Engineer: Which surface of the target does the binder cover? The target is a putative deacylase from Bacteria, possibly just one domain of it, and the binder is a 67-residue minibinder.
Target sequence: MPRKPFTICGETIAPGSRATLSLPLPSQSSYTPLAMPIHVIHGRRDGPVVFISAAIHGDEINGIEIIRRVRHSKTLERLKGTLICVPIVNVYGFFNHTRYLPDGRDLNRSFPGSKNGSLASRVARIFAEEVVDRSTHGIDLHTGSNHRAN
Starting design: MIRIDPEARAGATPEGLEVLRELAELIVEVVDDLFPGAEVDVPPPTERSRPFRTRLAYLVVIEVRPR

This is the structural model for those sequences.
Amino acid sequence: MPRKPFTICGETIAPGSRATLSLPLPSQSSYTPLAMPIHVIHGRRDGPVVFISAAIHGDEINGIEIIRRVRHSKTLERLKGTLICVPIVNVYGFFNHTRYLPDGRDLNRSFPGSKNGSLASRVARIFAEEVVDRSTHGIDLHTGSNHRAN
Amino acid sequence: MIRIDPEARAGATPEGLEVLRELAELIVEVVDDLFPGAEVDVPPPTERSRPFRTRLAYLVVIEVRPR
């Protein structure tokens, strides 16, 4: 029996294939649409759906390079299952060089989020629905300082 | 080195946990190459897994502290 393709962000990915996708995010400005980059490795063999995420705090940028190295590793040629790499969850914080979203909220404290309410809550809901809810397992990378004021 | 909490949730399987462990080990190898001497913590699932809780069988938060 052929392995089923994997569908995410409205795209269908064949077994043994990869894709780079964009998950649309609410725009802060009418001039600058934003999206969360997503890289998918859909293995030839059945297995779990695992996400690896980084930069839920936008100033924790070391995880971006870690994910880049991981997703280009030859080890993934033998992947059992599907890997969803999300190098930058807090795209807003990444571009603004800040831990927080533009509304001052901590995205890491805004899950599972909602379709209504603050920007942080809406972004959390988008990530949860499109990535977390498709996944069976997850790895969240925290890099740099974990220390927060209070 | 890497420890995955053996307390299974519904849906956690030996095969799924094995893949998670292999990915975590790959991350550690990459971190060792990128940031020699960095501390890497791979704790068992924590309170943080609750914000993501929907159908997720297992969540690991890996902390990396470069020197």

Analyst: It covers an oily groove edged with polar and charged groups. The effects we discuss, like the structures behind them, are likely but unverified predictions from a structural model; nothing has been measured. The binder's first helix lies over the target's V50, I52, I66, V70, L76, L83 and I139, and binder D33 forms a salt bridge with the target's R69. The binder's second strand runs along the target's 136–144 stretch, joined to it by backbone hydrogen bonds. Between helix and strand, a binder loop places F52 near the target's I56, F111, F127 and V132.

Engineer: Trial 1 makes three mutations: I27→V, R55→Q and P66→I. On the helix, I27 rests against the target's I52, I139 and L141. In the loops, R55 has no steady contact and P66 only grazes the target's N62 and G144. True or false: this variant would outperform the starting design in binding the target?

Analyst: True, it is predicted to outperform it, so all three mutations are carried into the working design. V27 makes only light contact, with the target's I52, I66, V70 and L141, and Q55 still touches nothing steadily. Binder I66 now sits firmly against the target's N62. Isoleucine's larger side chain may help there, but the three changes came together and none can be credited alone.

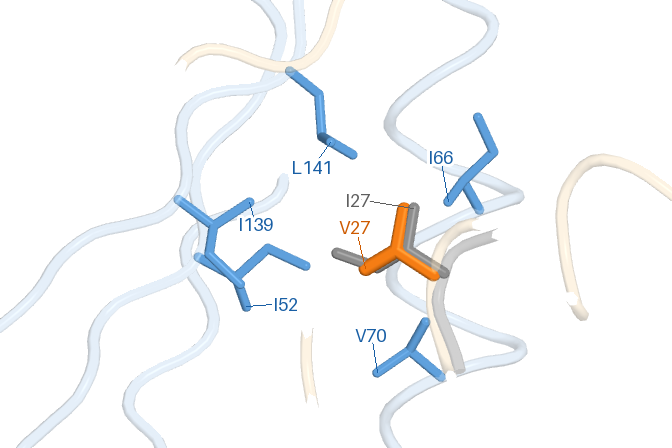
Close-up of I27→V, with the old side chain gray, the new one orange and the target's I52, I66, V70, I139 and L141 blue. In every panel, a dashed line is a polar contact in that particular model; the text counts only contacts that most of the models share.

Engineer: Trial 2 puts L59→N and I62→Y in the second strand. L59 lies against the target's G138. I62 covers the target's I139 and L141 and has backbone hydrogen bonds with D140 and H142. Would you kindly tell me whether this is predicted to improve on the working design?

Analyst: No, a step backward is predicted, and the working design stays as it was. The N59 side chain hydrogen-bonds to the backbone of the target's S135, but Y62 loses the contact with I139 and L141. The pose shifts, and Y62's backbone now pairs with G138 and D140. Tyrosine is bulkier and more polar than isoleucine, which may suit that oily patch poorly.

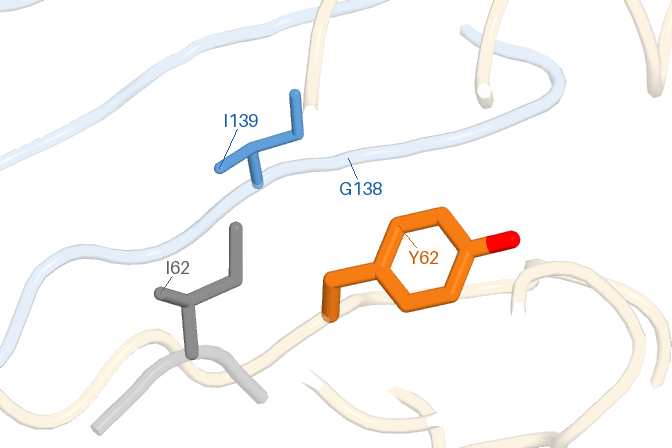
Close-up of I62→Y, the old binder laid onto the new pose, with the target's G138 and I139.

Engineer: Trial 3 pairs Q55→R with A57→D. Q55 has no steady contact, while A57 has a backbone hydrogen bond with the target's T136. If the binder carried both, would its binding get stronger?

Analyst: No, it is expected to stay about the same, so neither is kept. R55 still finds no steady partner. D57 keeps the backbone bond and also leans on T136. Nothing at either site is lost, which fits a neutral result.

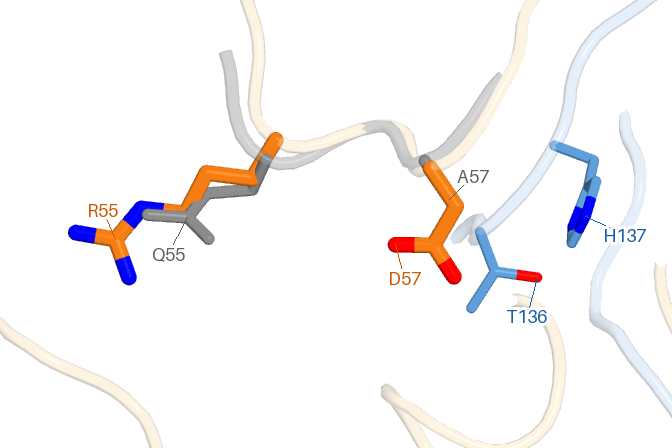
Close-up of A57→D and Q55→R, with the target's T136 and H137.

Engineer: Trial 4 changes two loop residues, R48→E and S49→Q, neither with a steady contact beforehand. Do they do anything to binding at all?

Analyst: Not really; the prediction is neutral, and the working design is unchanged. E48 does gain a salt bridge with the target's R109, as opposite charges should allow, while Q49 merely skims N108, D140 and H142. That gain may be offset elsewhere: binder G11 loses its backbone hydrogen bond to the target's H137, and Y58 and V61 lose side-chain contacts.

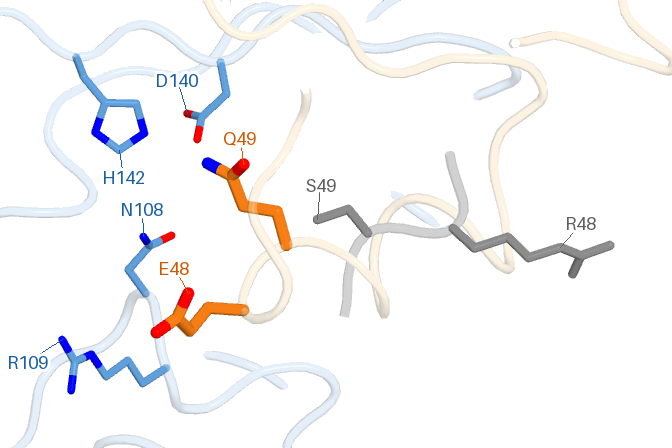
Close-up of R48→E and S49→Q, the old binder laid onto the new pose, with the target's N108, R109, D140 and H142.

Engineer: Trial 5 combines R53→K in the loop with V60→N in the strand. R53 has no steady contact; V60 has backbone hydrogen bonds with the target's G138 and D140. Verdict on the pair?

Analyst: Neutral, by prediction, and not carried forward. K53 settles near the target's N108 and R109, where two positive charges face each other, which is unlikely to help. N60 keeps the bond with G138, loses the one with D140 and touches H137. The pose shifts, yet the computed binding holds.

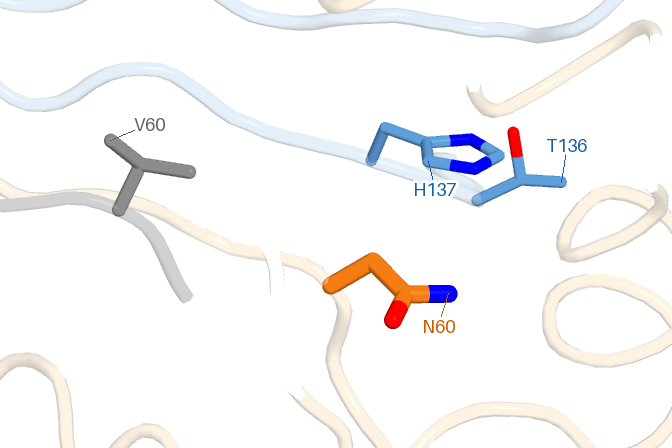
Close-up of V60→N, the old binder laid onto the new pose, with the target's T136 and H137.

Engineer: Trial 6 makes V19→I on the helix and P51→V in the loop. V19 sits on the target's P48, and P51 just brushes F111 and P112. Is binding better afterward, or not?

Analyst: Not better; it is predicted to be unchanged, and the working design stands. The longer I19 reaches K80 as well as P48, while V51 lightly meets N108 and F111. Binder L23 loses its contact with the target's L83, which may cancel the small gain.

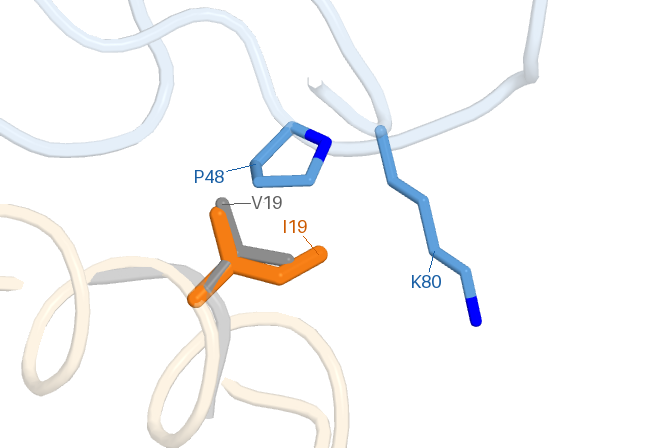
Close-up of V19→I, with the target's P48 and K80.

Engineer: Trial 7 has three mutations: G11→R, A57→P and Y58→A. G11 makes a backbone hydrogen bond to the target's H137, and A57 makes one with T136. Y58 has backbone bonds with T136 and G138 and rests its side chain on H137. True or false: this variant would outperform the working design?

Analyst: False; the two are predicted to tie, and nothing is adopted. R11 has no steady contact, P57 touches T136 without the backbone bond, and A58 keeps only the bond with G138. So several contacts vanish at no predicted cost, and the contacts alone don't explain why.

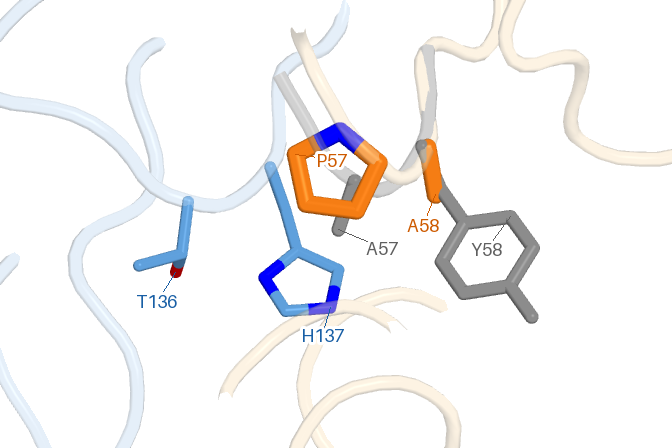
Close-up of Y58→A and A57→P, with the target's T136 and H137.

Engineer: Trial 8 brings V30→F, P51→I and V60→F. V30 nestles against the target's I66, R69 and V70, P51 grazes F111 and P112, and V60 has its backbone bonds with G138 and D140. Is this predicted to be an improvement on the working design?

Analyst: No, a step backward is predicted, and the working design remains. F30 touches R69, V70 and S73 but gives up the target's I66. I51 gains F111 and F127, and F60 keeps both backbone bonds. Phenylalanine may simply be too bulky at one or both valine sites, though the trial can't say which.

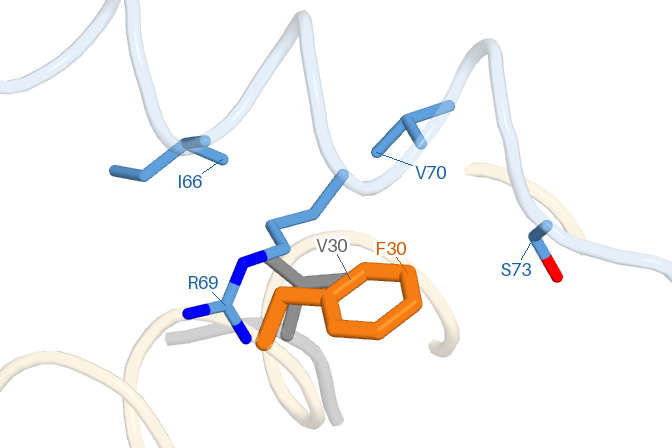
Close-up of V30→F, with the target's I66, R69, V70 and S73.

Engineer: Trial 9 makes F52→V, V60→F and I62→N. In the working design F52 meets the target's F51, F111, F127, V132 and D140. V60 has its two backbone bonds, and I62 combines backbone bonds with cover over I139 and L141. If the binder carried all three, would binding get stronger?

Analyst: No, it is predicted to weaken instead, so none is kept. The pose shifts, and all three new residues are left without steady contacts. Valine is smaller than phenylalanine and not aromatic, and asparagine is polar where isoleucine was oily; either loss could contribute.

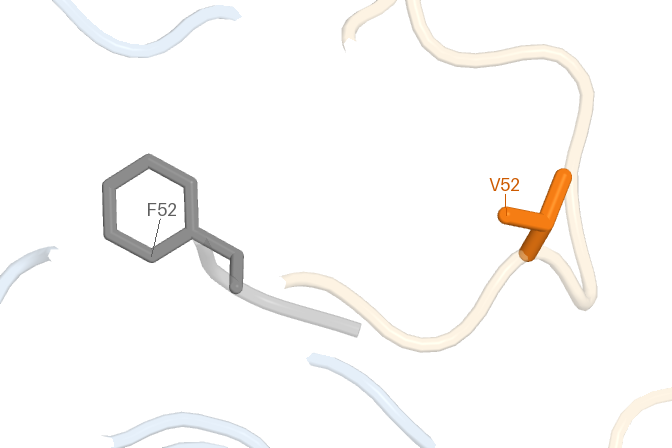
Close-up of F52→V, the old binder laid onto the new pose; no target residue is close enough to be drawn.

Engineer: Trial 10 makes P45→A, V60→Y and I62→D. P45 has no steady contact, and V60 and I62 hold the places just described. Does this do anything to binding?

Analyst: Yes, it is predicted to weaken it, and the working design is kept. A45 remains out of contact. Y60 bonds through its backbone with T136 and G138 and touches H137. D62 keeps backbone bonds, now with G138 and D140, but no longer covers I139 and L141, and the pose shifts. A charged side chain is probably a poor substitute on that oily patch.

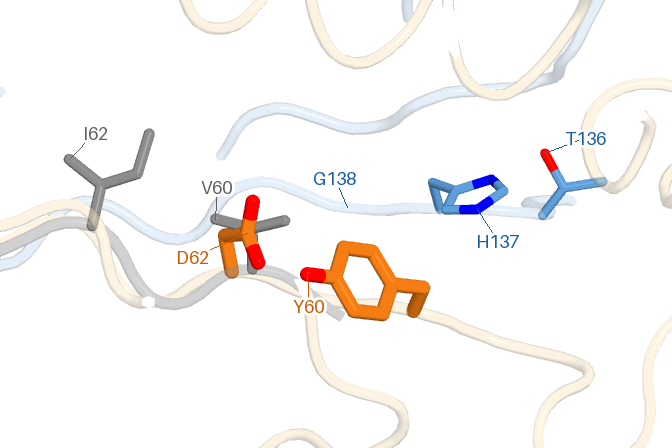
Close-up of I62→D and V60→Y, the old binder laid onto the new pose, with the target's T136, H137 and G138.

Engineer: Trial 11 makes R48→D, Q55→R and I66→P. R48 and Q55 have no steady contact, while binder I66 sits against the target's N62. Verdict?

Analyst: Detrimental, by prediction, and not adopted. D48 and R55 find no steady contact, and P66 only skims N62. Q55→R was in a predicted tie in trial 3, so suspicion falls more on the other two. Proline's smaller side chain offers N62 less to rest on, but R48→D can't be excluded.

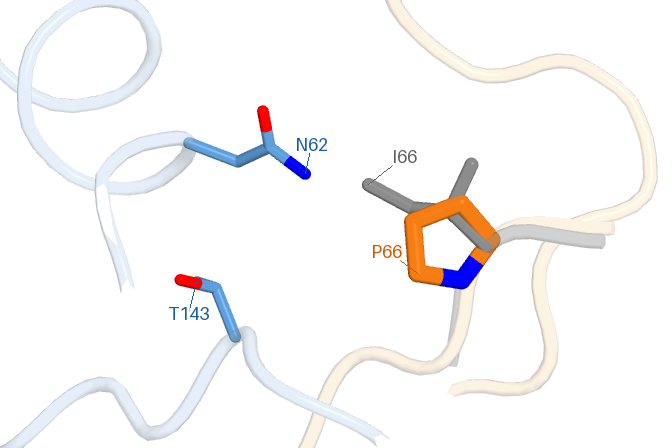
Close-up of I66→P, with the target's N62 and T143.

Engineer: Trial 12 makes E7→L, A57→V and L59→P. E7 just reaches the target's T136, A57 has its backbone bond there, and L59 lies on G138. Is binding better, or not?

Analyst: Not; it is predicted to be worse, and the working design is unchanged. L7 still only grazes T136, V57 loses the backbone bond, and P59 barely meets F51 and G138. Binder Y58 also loses its bond with G138. Proline is smaller than leucine and may cover less, but the blame can't be divided.

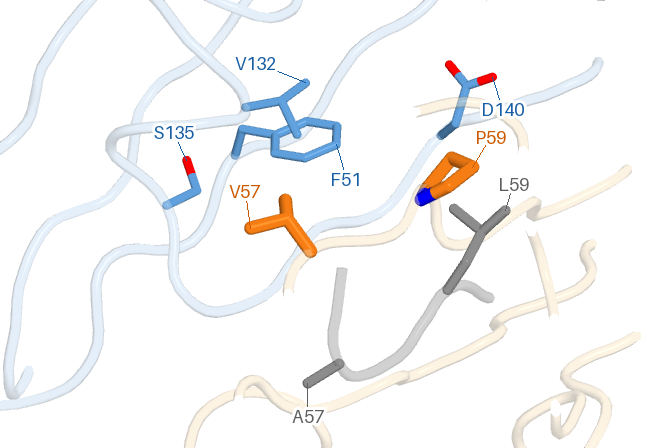
Close-up of L59→P and A57→V, the old binder laid onto the new pose, with the target's F51, V132, S135 and D140.

Engineer: Trial 13 makes L23→E and F52→N. L23 rests on the target's V50 and L83, and F52 fills its pocket around F111 and F127. True or false: this variant would outperform the working design?

Analyst: False, it is predicted to underperform, and neither mutation stays. E23 keeps V50 but loses L83, and N52 has no steady contact at all. Both swaps put charge or polarity where the surroundings are mostly oily, a likely reason for the loss.

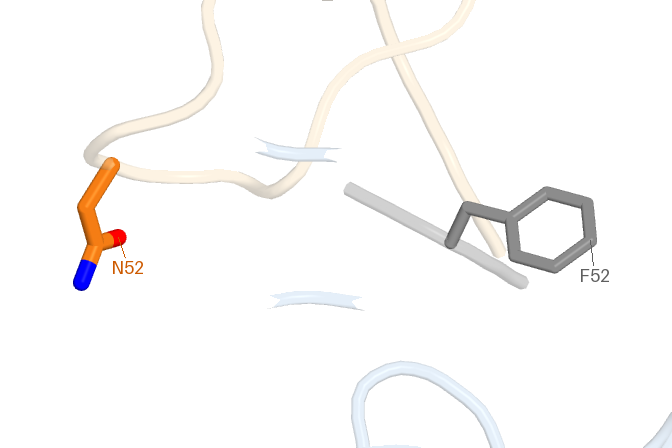
Close-up of F52→N, the old binder laid onto the new pose; no target residue is close enough to be drawn.

Engineer: Trial 14 makes L26→F, R53→H and Y58→N. L26 lies against the target's V70, S73 and L76, R53 has no steady contact, and Y58 holds its backbone bonds and H137 contact. Would you say this is predicted to improve on the working design?

Analyst: No, a step backward is predicted, and nothing carries over. F26 trades L76 for T75, H53 gains F111, and N58 merely grazes T136, with both backbone bonds gone. Those lost bonds may matter, since A58 in trial 7 kept one and tied, but the bulkier F26 is also a candidate.

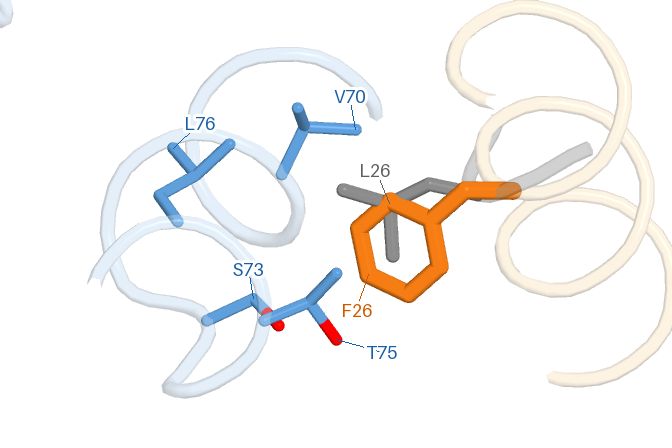
Close-up of L26→F, with the target's V70, S73, T75 and L76.

Engineer: Trial 15 makes A24→I, A57→I and L59→F. A24 barely meets the target's I139, A57 has its backbone bond with T136, and L59 sits on G138. If the binder carried these, would binding get stronger?

Analyst: No, it is predicted to stay about the same, and the working design stands. I24 now rests on I139, I57 touches T136 and H137 without the backbone bond, and F59 spreads over F51, G138 and D140. Larger oily groups add contact, perhaps offset by the lost bond.

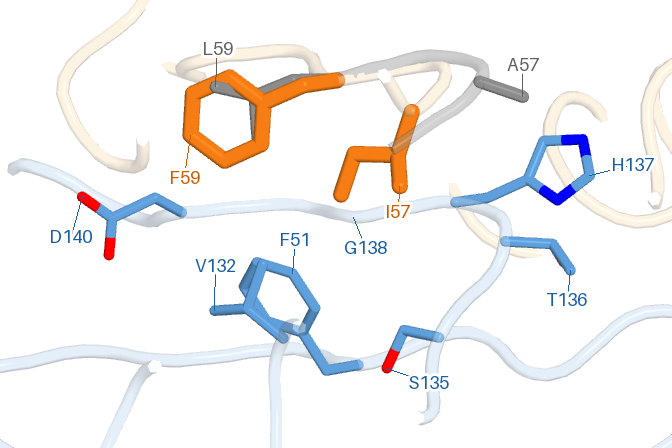
Close-up of L59→F and A57→I, with the target's F51, V132, S135, T136, H137, G138 and D140.

Engineer: Trial 16 makes V60→L and V61→I. V60 has its backbone bonds with G138 and D140, and V61 lies against the target's H142. Does this do anything to binding?

Analyst: Not really; it is predicted to be neutral and isn't adopted. L60 keeps both bonds and adds I139, and I61 still covers H142. These are modest changes in size between oily residues, so a small effect is unsurprising.

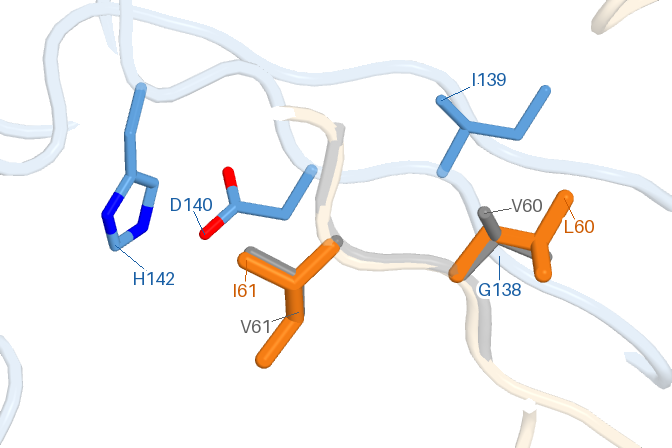
Close-up of V60→L and V61→I, with the target's G138, I139, D140 and H142.

Engineer: Trial 17 makes F35→Y and Y58→A. F35, just past the helix, rests on the target's N62 and I66. Y58 has backbone bonds with T136 and G138 and touches H137. Verdict?

Analyst: Beneficial, by prediction, and both mutations join the working design. Y35 keeps its contacts and adds a hydrogen bond to N62; A58 keeps only the bond with G138. Tyrosine stays aromatic while offering a polar group to a polar neighbor, a plausible source of the gain. Y58→A also appeared in trial 7's tie, which points toward F35→Y without isolating it.

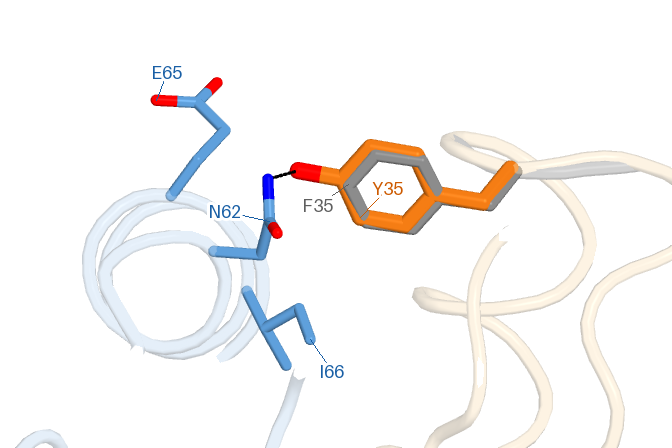
Close-up of F35→Y, with the target's N62, E65 and I66.

Engineer: Which design stands best over the whole run?

Analyst: The working design after trial 17, predicted to bind better than the start. It carries I27→V, F35→Y, R55→Q, Y58→A and P66→I.
Final design: MIRIDPEARAGATPEGLEVLRELAELVVEVVDDLYPGAEVDVPPPTERSRPFRTQLAALVVIEVRIR

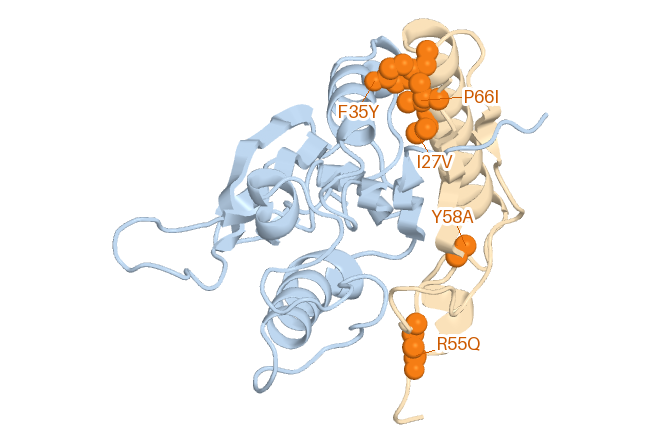
The whole final complex, target pale blue and binder pale orange, with the side chains that differ from the start as orange spheres.

Engineer: So what does this target want from a binder?

Analyst: The predictions favor an oily helix face, with leucines at 23 and 26 and valine at 30. Glutamate at 23 and phenylalanine at 26 or 30 appeared only in weaker variants, always with other changes. Position 19 takes valine or isoleucine.

In the loop, they favor phenylalanine at 52, among the target's F51, F111, F127 and V132. Valine and asparagine there lost every steady contact, though never as lone mutations.

In the strand, they favor isoleucine at 62, over the target's I139 and L141. Tyrosine, asparagine and aspartate all came with predicted losses, again in company. Position 60 is more forgiving: leucine and asparagine tied, while phenylalanine and tyrosine appeared only in losing combinations. Position 58 can apparently give up its tyrosine for alanine, which keeps the backbone bond with G138.

Near the target's N62, tyrosine at 35 and isoleucine at 66 look favorable, with the credit still shared. The things to avoid are polar or charged groups facing the oily patches, and trusting one new contact too far: the salt bridge to R109 brought no predicted gain.